Substitutions in a nanobody against a DUF3168 domain

The surface covered by the binder consists mainly of β-strands, edged by loops, and mixes nonpolar with polar side chains. It belongs to a DUF3168 domain-containing protein from Heliobacteriaceae, and the binder is a 118-residue nanobody. Every structure and outcome here is computed, and none has been checked by experiment.

Target sequence: MSITELIAVLKQTAPFTYFANTFPPLAGDCAAVQLTGGGEASLKANISRPALQILIRASDPAVAEKKATDLHQALHGKRNFDVGTTHVIFCAAAQSGPLFLGLDENNRSVYSLNFTLITEEA

Starting nanobody: QVQLVESGGGLVQPGGSLRLSCAASGFYIYNYLMNWYRQVPGQGLEWVTSITQMDVPLYADSVKGRFTVSRDNPKSTVSLQMNSLKPEDTGVYYCMARNLFGLSEKHWGQGTQVTVSS

Numbering runs sequentially along each chain and follows no antibody scheme. Substitutions are always in the binder, and each step is compared with the baseline, the best design up to that point.

Step 1, L100->A in CDR3, is predicted to impair binding severely. The leucine lies against target L99 and N114, and its backbone hydrogen-bonds to target Q95. With alanine, no reliable complex emerges, which suggests that a methyl group covers too little of this surface.

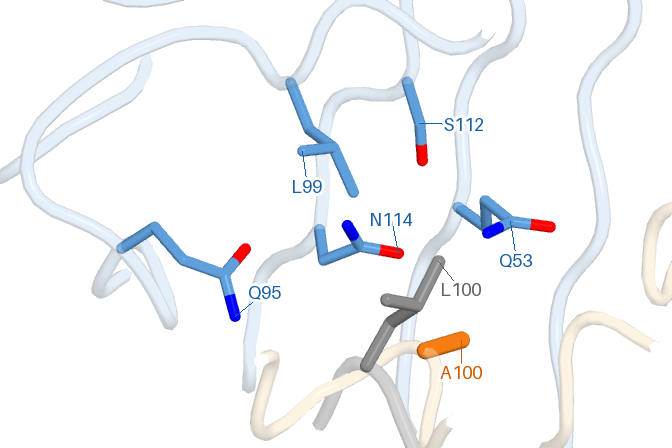
L100->A near target Q95, L99 and N114, with the old side chain gray, the new one orange and target residues blue. Here and below, any dashes link polar atoms that lie close in one sampled model; some don't hold up in repeat predictions, and the text doesn't count them.

Step 2 pairs M54->K in CDR2 with G102->D in CDR3, and predicted affinity falls sharply. M54 rests on target N21, A32, V33, Q34, Q53 and L55, whereas binder G102 has no consistent partner. The variant finds no dependable position on the target, and this step alone cannot show which new charge is responsible.

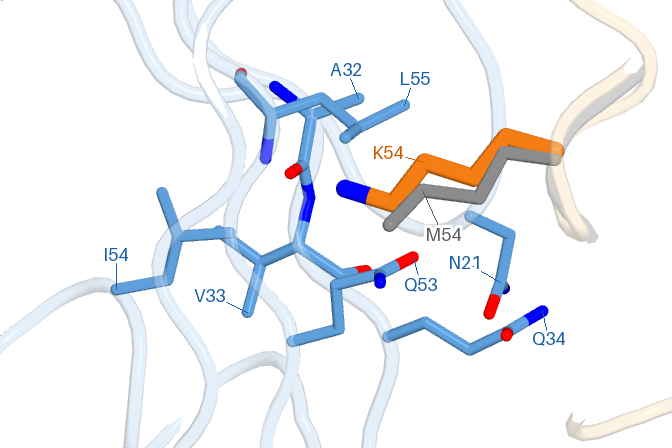
M54->K, shown in the baseline pose beside target A32, V33, Q34 and L55.

In step 3, Q53->L in CDR2 is predicted to be highly damaging. Binder Q53 touches and hydrogen-bonds to the target's own Q53. Leucine has similar bulk but no polar group, and the binding mode becomes uncertain, plausibly because that bond can no longer form.

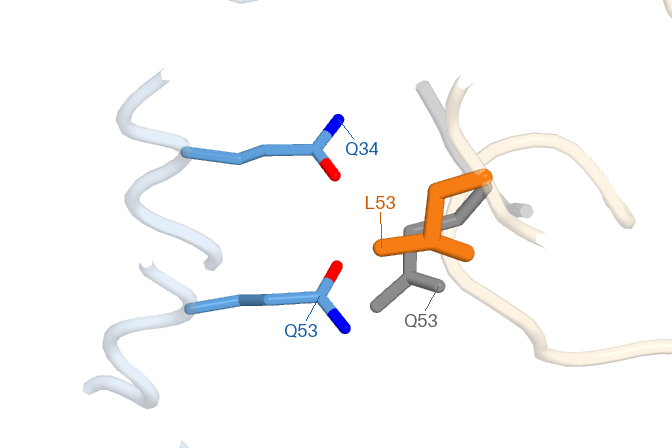
Q53->L beside target Q34 and Q53.

Step 4, Y59->F in CDR2, is predicted to improve binding. Both rings lie against target E105, but with phenylalanine the binder's backbone also hydrogen-bonds to the backbone of target L103. Removing the hydroxyl may let this segment settle closer to the target strand. F59 enters the baseline.

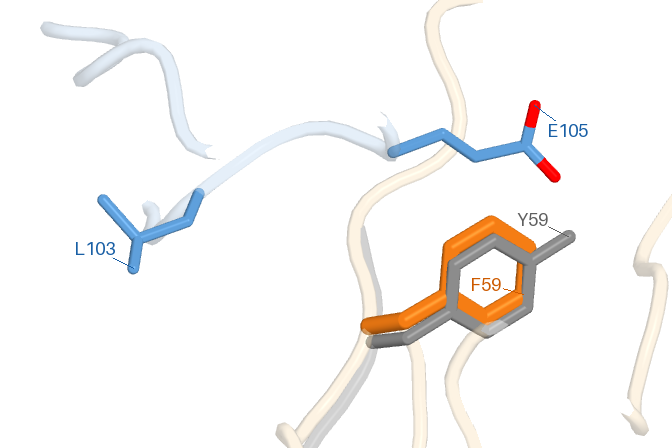
Y59->F with target L103 and E105.

Predicted affinity drops steeply in step 5, with L58->S in CDR2. The leucine contacts target L101, L103, D104 and V110, a largely nonpolar patch. Serine is small and polar, so it probably leaves that patch uncovered, and no convincing complex is obtained.

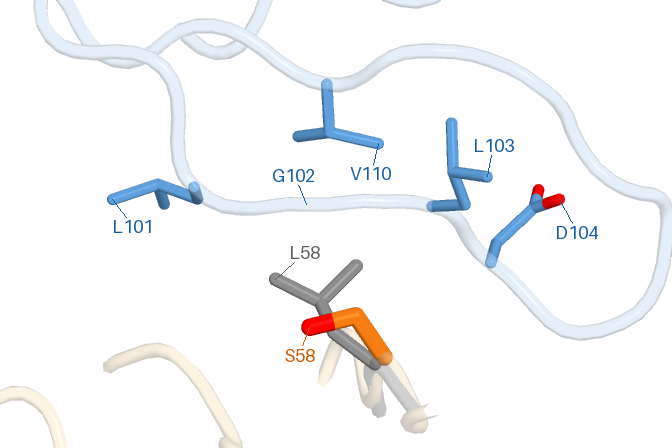
L58->S, shown in the baseline pose near target L101, L103, D104 and V110.

Step 6 makes M54->K alone, which is predicted to diminish binding greatly. Methionine spreads across target A32, V33, L55 and their polar neighbours, while the lysine variant has no well-defined placement. Burying a charge there is likely to be costly, and this substitution could by itself account for step 2.

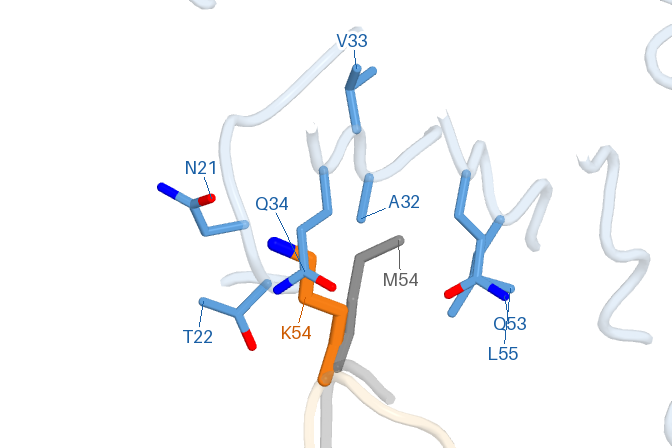
M54->K, shown in the baseline pose among target N21, A32, V33, Q34 and L55.

In step 7, L33->R in CDR1 brings a large fall in predicted affinity. Binder L33 now meets target L101, leucine against leucine. Arginine leaves the complex unresolved, perhaps because its long, charged side chain is a poor partner for that hydrocarbon surface.

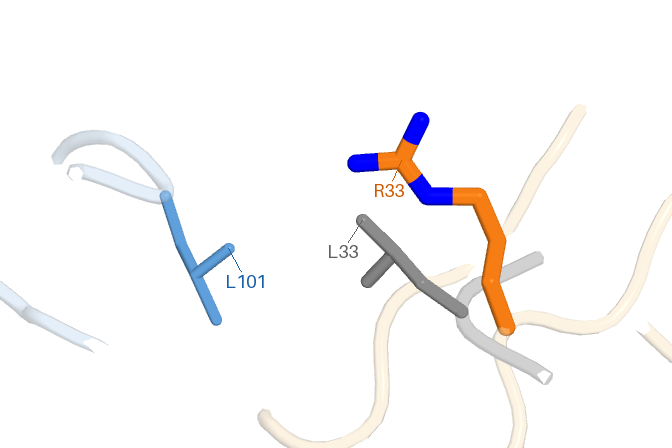
L33->R next to target L101.

Step 8 combines L33->F with L58->Y and is predicted to impair binding heavily. Both leucines touch target L101, and L58 extends to target L103, D104 and V110. The aromatic pair yields no trustworthy arrangement. Crowding around target L101 is a possible cause, although neither ring can be blamed individually.

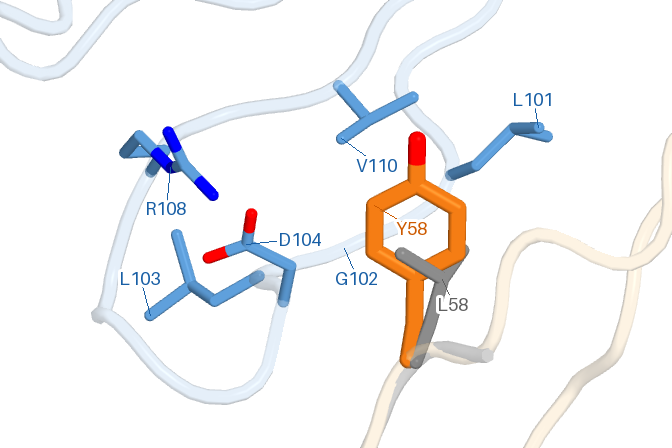
L58->Y, shown in the baseline pose near target L101, L103, D104 and V110.

Step 9, V56->I in CDR2, is predicted to be advantageous. Valine and isoleucine contact the same target residues, F23 and L55. Isoleucine keeps the β-branched shape and adds a carbon, which presumably fills the space against these nonpolar side chains more completely. I56 is carried forward with F59.

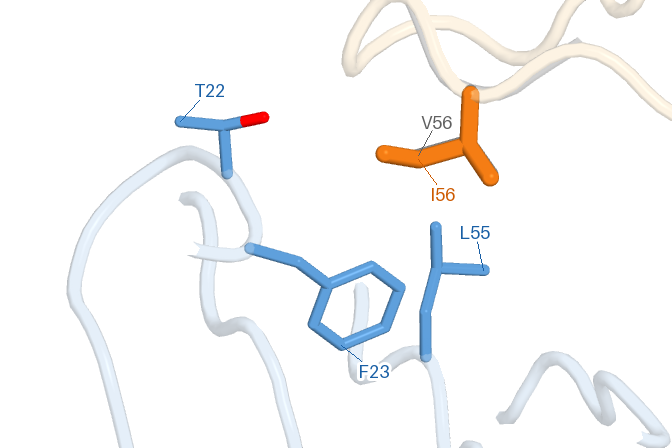
V56->I with target T22, F23 and L55.

Step 10 joins L58->V with F101->N in CDR3, and predicted affinity falls a long way. In the baseline, L58 spans target L101 to D104 and V110, while binder F101 lies on target A51, L52, Q53 and N114. The variant sits differently, with V58 against target L99 and L101 and N101 hydrogen-bonded to target E105. Reduced nonpolar bulk may explain the move, but the two contributions cannot be separated.

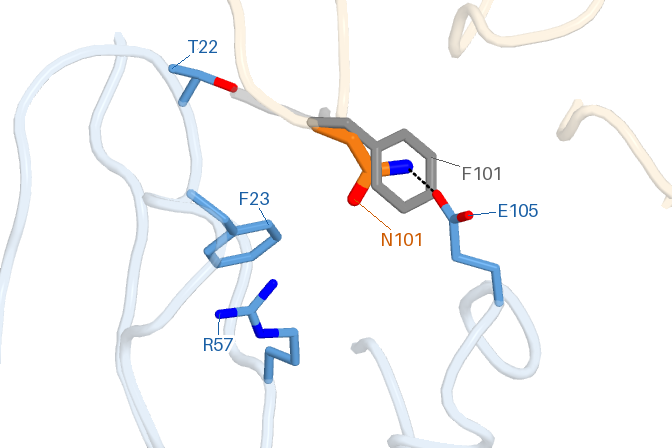
F101->N, with the old binder overlaid on the variant's pose, near target T22, F23, R57 and E105.

M54->Q, in step 11, is predicted to be very damaging. Besides its side-chain contacts around target A32, V33 and L55, M54 here makes a backbone hydrogen bond to target T22. Glutamine is uncharged and about as long, yet gives no credible complex. Taken with lysine, this suggests that the site disfavours polar ends generally.

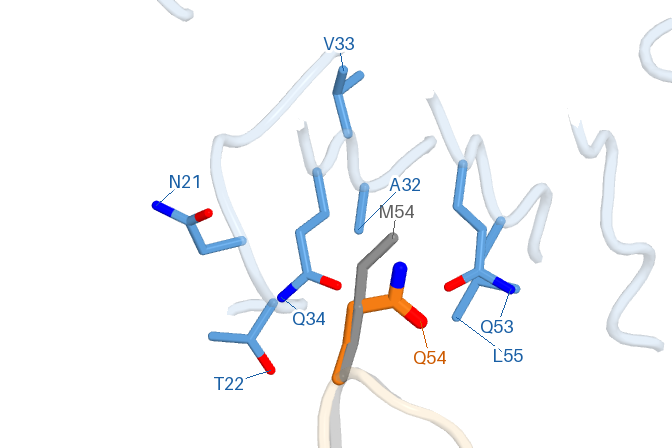
M54->Q, shown in the baseline pose near target T22, A32, V33, Q34 and L55.

Step 12, L100->W with F101->N, is predicted to diminish binding drastically. These adjacent CDR3 residues together cover target A51, L52, Q53, L99 and N114, and the variant cannot be placed reliably. Tryptophan may be too large, asparagine too small and polar, or both.

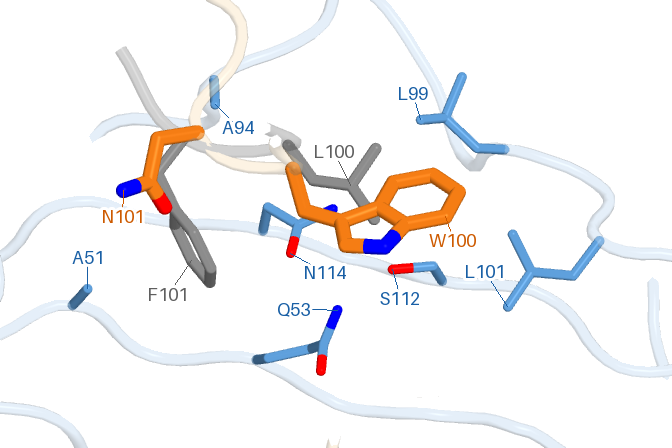
L100->W and F101->N near target A51, Q53, L99 and N114.

Step 13 introduces Y30->E in CDR1 and G102->D, and the pair is predicted to boost binding. Neither position holds a lasting target contact before or after, although the glycine grazes target A94. Elsewhere, binder T52 gains contact with target L101, and binder Q53 trades its hydrogen bond with target Q53 for one with target S112. Binder N31 loses its bond to target T36, and binder L100 its contact with target L99. The effect appears indirect, and these contacts do not establish its cause. Both substitutions join the baseline.

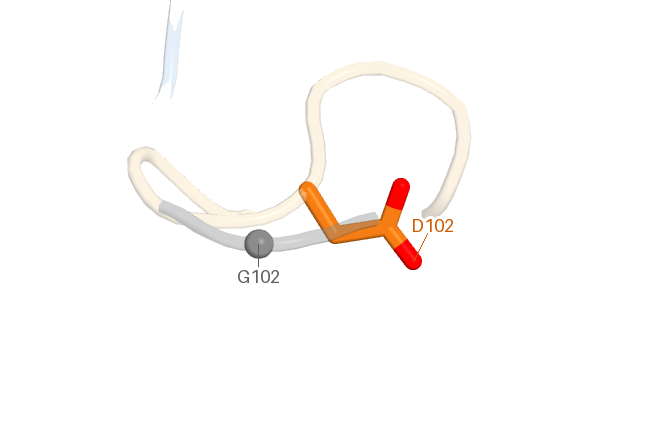
G102->D, with the old binder overlaid on the variant's pose and no target residue close enough to draw.

With Q53->E in step 14, predicted affinity falls. Glutamine touches target Q53 and L55 and hydrogen-bonds to target S112. Glutamate keeps only the contact with target Q53, while binder F101 picks up target A94. Since leucine also fares badly, the position seems to need a neutral amide that can both donate and accept hydrogen bonds.

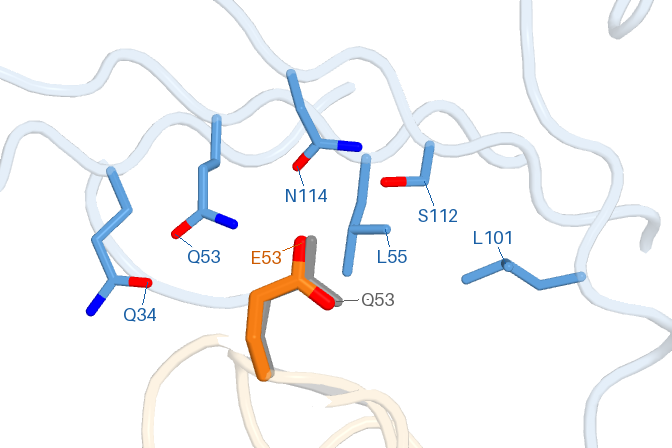
Q53->E near target Q53, L55 and S112.

Step 15, L100->S, is predicted to impair binding strongly. The backbone bond to target Q95 survives, but binder T52 leaves target L101 and binder M54 leaves target I54. Binder Q53 switches from target S112 back to target Q53, and the bond from binder N31 to target T36 returns. The leucine side chain may therefore help to seat the neighbouring loops.

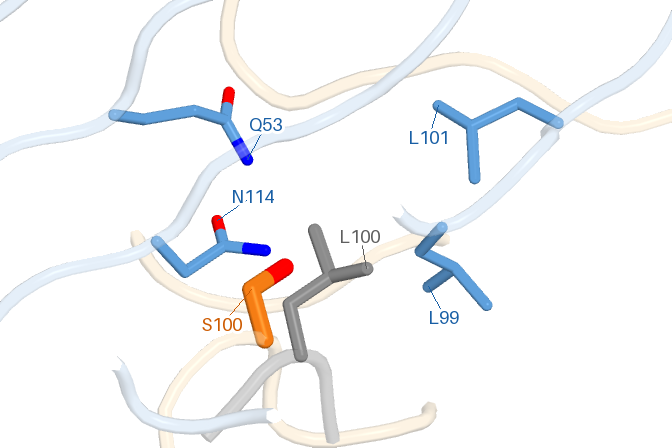
L100->S near target Q53, L99, L101 and N114.

In step 16, L58->I together with L100->D is predicted to be severely damaging. Isoleucine retains the leucine's contacts except target D104, and aspartate retains the backbone bond to target Q95. Binder L33 and T52 both lose target L101, however, and binder Q53 loses its bond to target S112. A charge at position 100 is a plausible cause, but the altered branching at 58 may contribute.

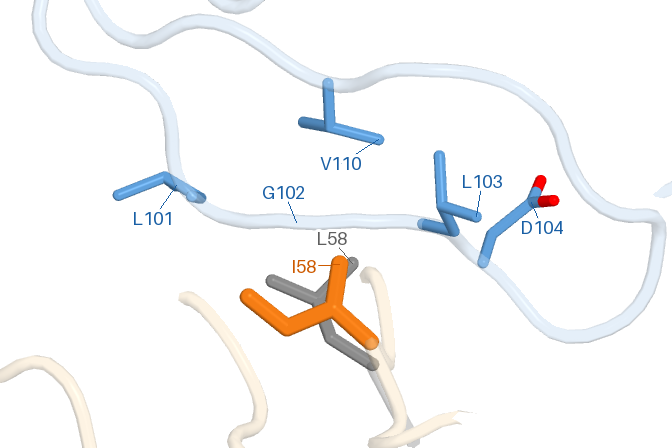
L58->I beside target L101, G102, L103, D104 and V110.

Step 17, M54->F, is predicted to diminish binding. Phenylalanine keeps methionine's contacts with target A32 to Q34 and Q53 to L55, and adds target N21, so lost contacts do not explain the result. A rigid ring may fit less comfortably than a flexible chain, although it preserves a defined complex where lysine and glutamine do not.

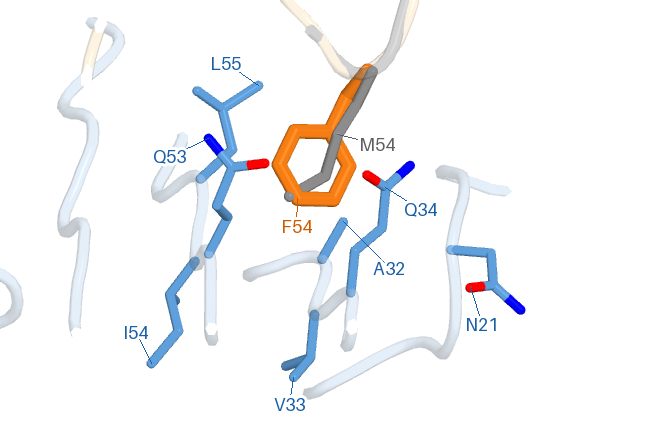
M54->F among target N21, A32, V33, Q34, Q53, I54 and L55.

Step 18 couples P57->W in CDR2 with L58->N, and predicted affinity falls markedly. P57 only brushes target L103, D104 and E105, whereas L58 is closely engaged with target L101 to D104 and V110. No clear binding mode remains. A polar residue at 58 recalls step 5, but replacing proline could also disturb the backbone.

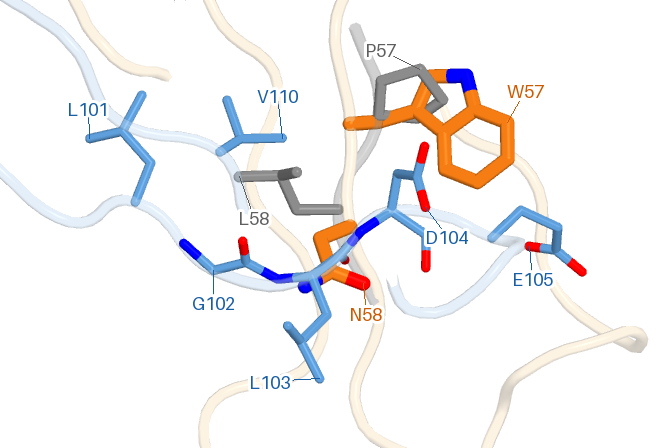
L58->N and P57->W, shown in the baseline pose near target L101 to E105 and V110.

In step 19, L100->M is predicted to impair binding. The backbone bond to target Q95 persists, but binder T52 again loses target L101 and binder Q53 its bond to target S112. Methionine costs less than serine, which suggests that nonpolar bulk helps and that leucine's branched shape matters too.

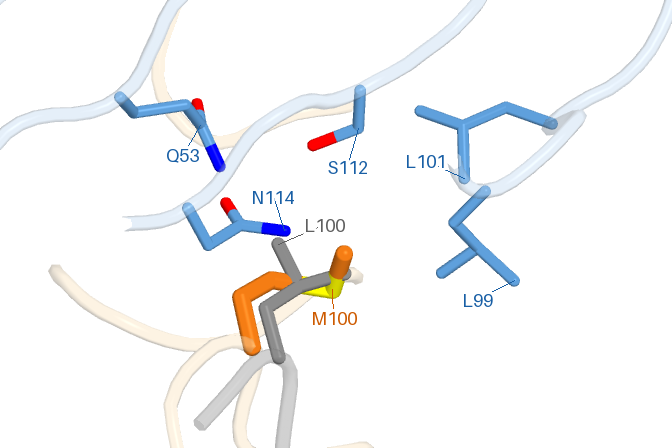
L100->M near target Q53, L99, L101, S112 and N114.

The best design is the baseline from step 13, which carries Y30->E, V56->I, Y59->F and G102->D. Its interface is modelled with confidence, and its predicted binding is much better than that of the starting nanobody.

Final nanobody: QVQLVESGGGLVQPGGSLRLSCAASGFYIENYLMNWYRQVPGQGLEWVTSITQMDIPLFADSVKGRFTVSRDNPKSTVSLQMNSLKPEDTGVYYCMARNLFDLSEKHWGQGTQVTVSS

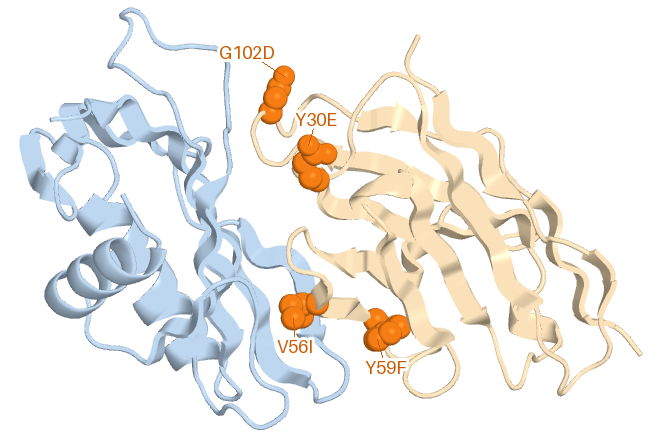
The final complex, with the target pale blue, the binder pale orange and side chains that differ from the start as orange spheres.

For this target, the predictions favor a closely fitted, mostly nonpolar CDR2. That means flexible methionine at 54 over target A32, V33 and L55, isoleucine at 56 against target F23 and L55, and leucine at 58 on target L101 and V110. Phenylalanine is preferred at 59, where the backbone pairs with target L103, and neutral glutamine at 53, within reach of target S112 or Q53. Outside CDR2, the predictions favor leucine at 33 against target L101 and leucine at 100 beside target Q95. Binder F101 covers target A51, Q53 and N114, though it is never changed alone, and the acidic residues at 30 and 102 are supported only as a pair. The predictions argue against polar or charged side chains at 54, serine at 58, arginine at 33, leucine or glutamate at 53, and small residues at 100. Even nonpolar replacements at 54 and 100 are disfavoured, so shape appears to matter alongside hydrophobicity.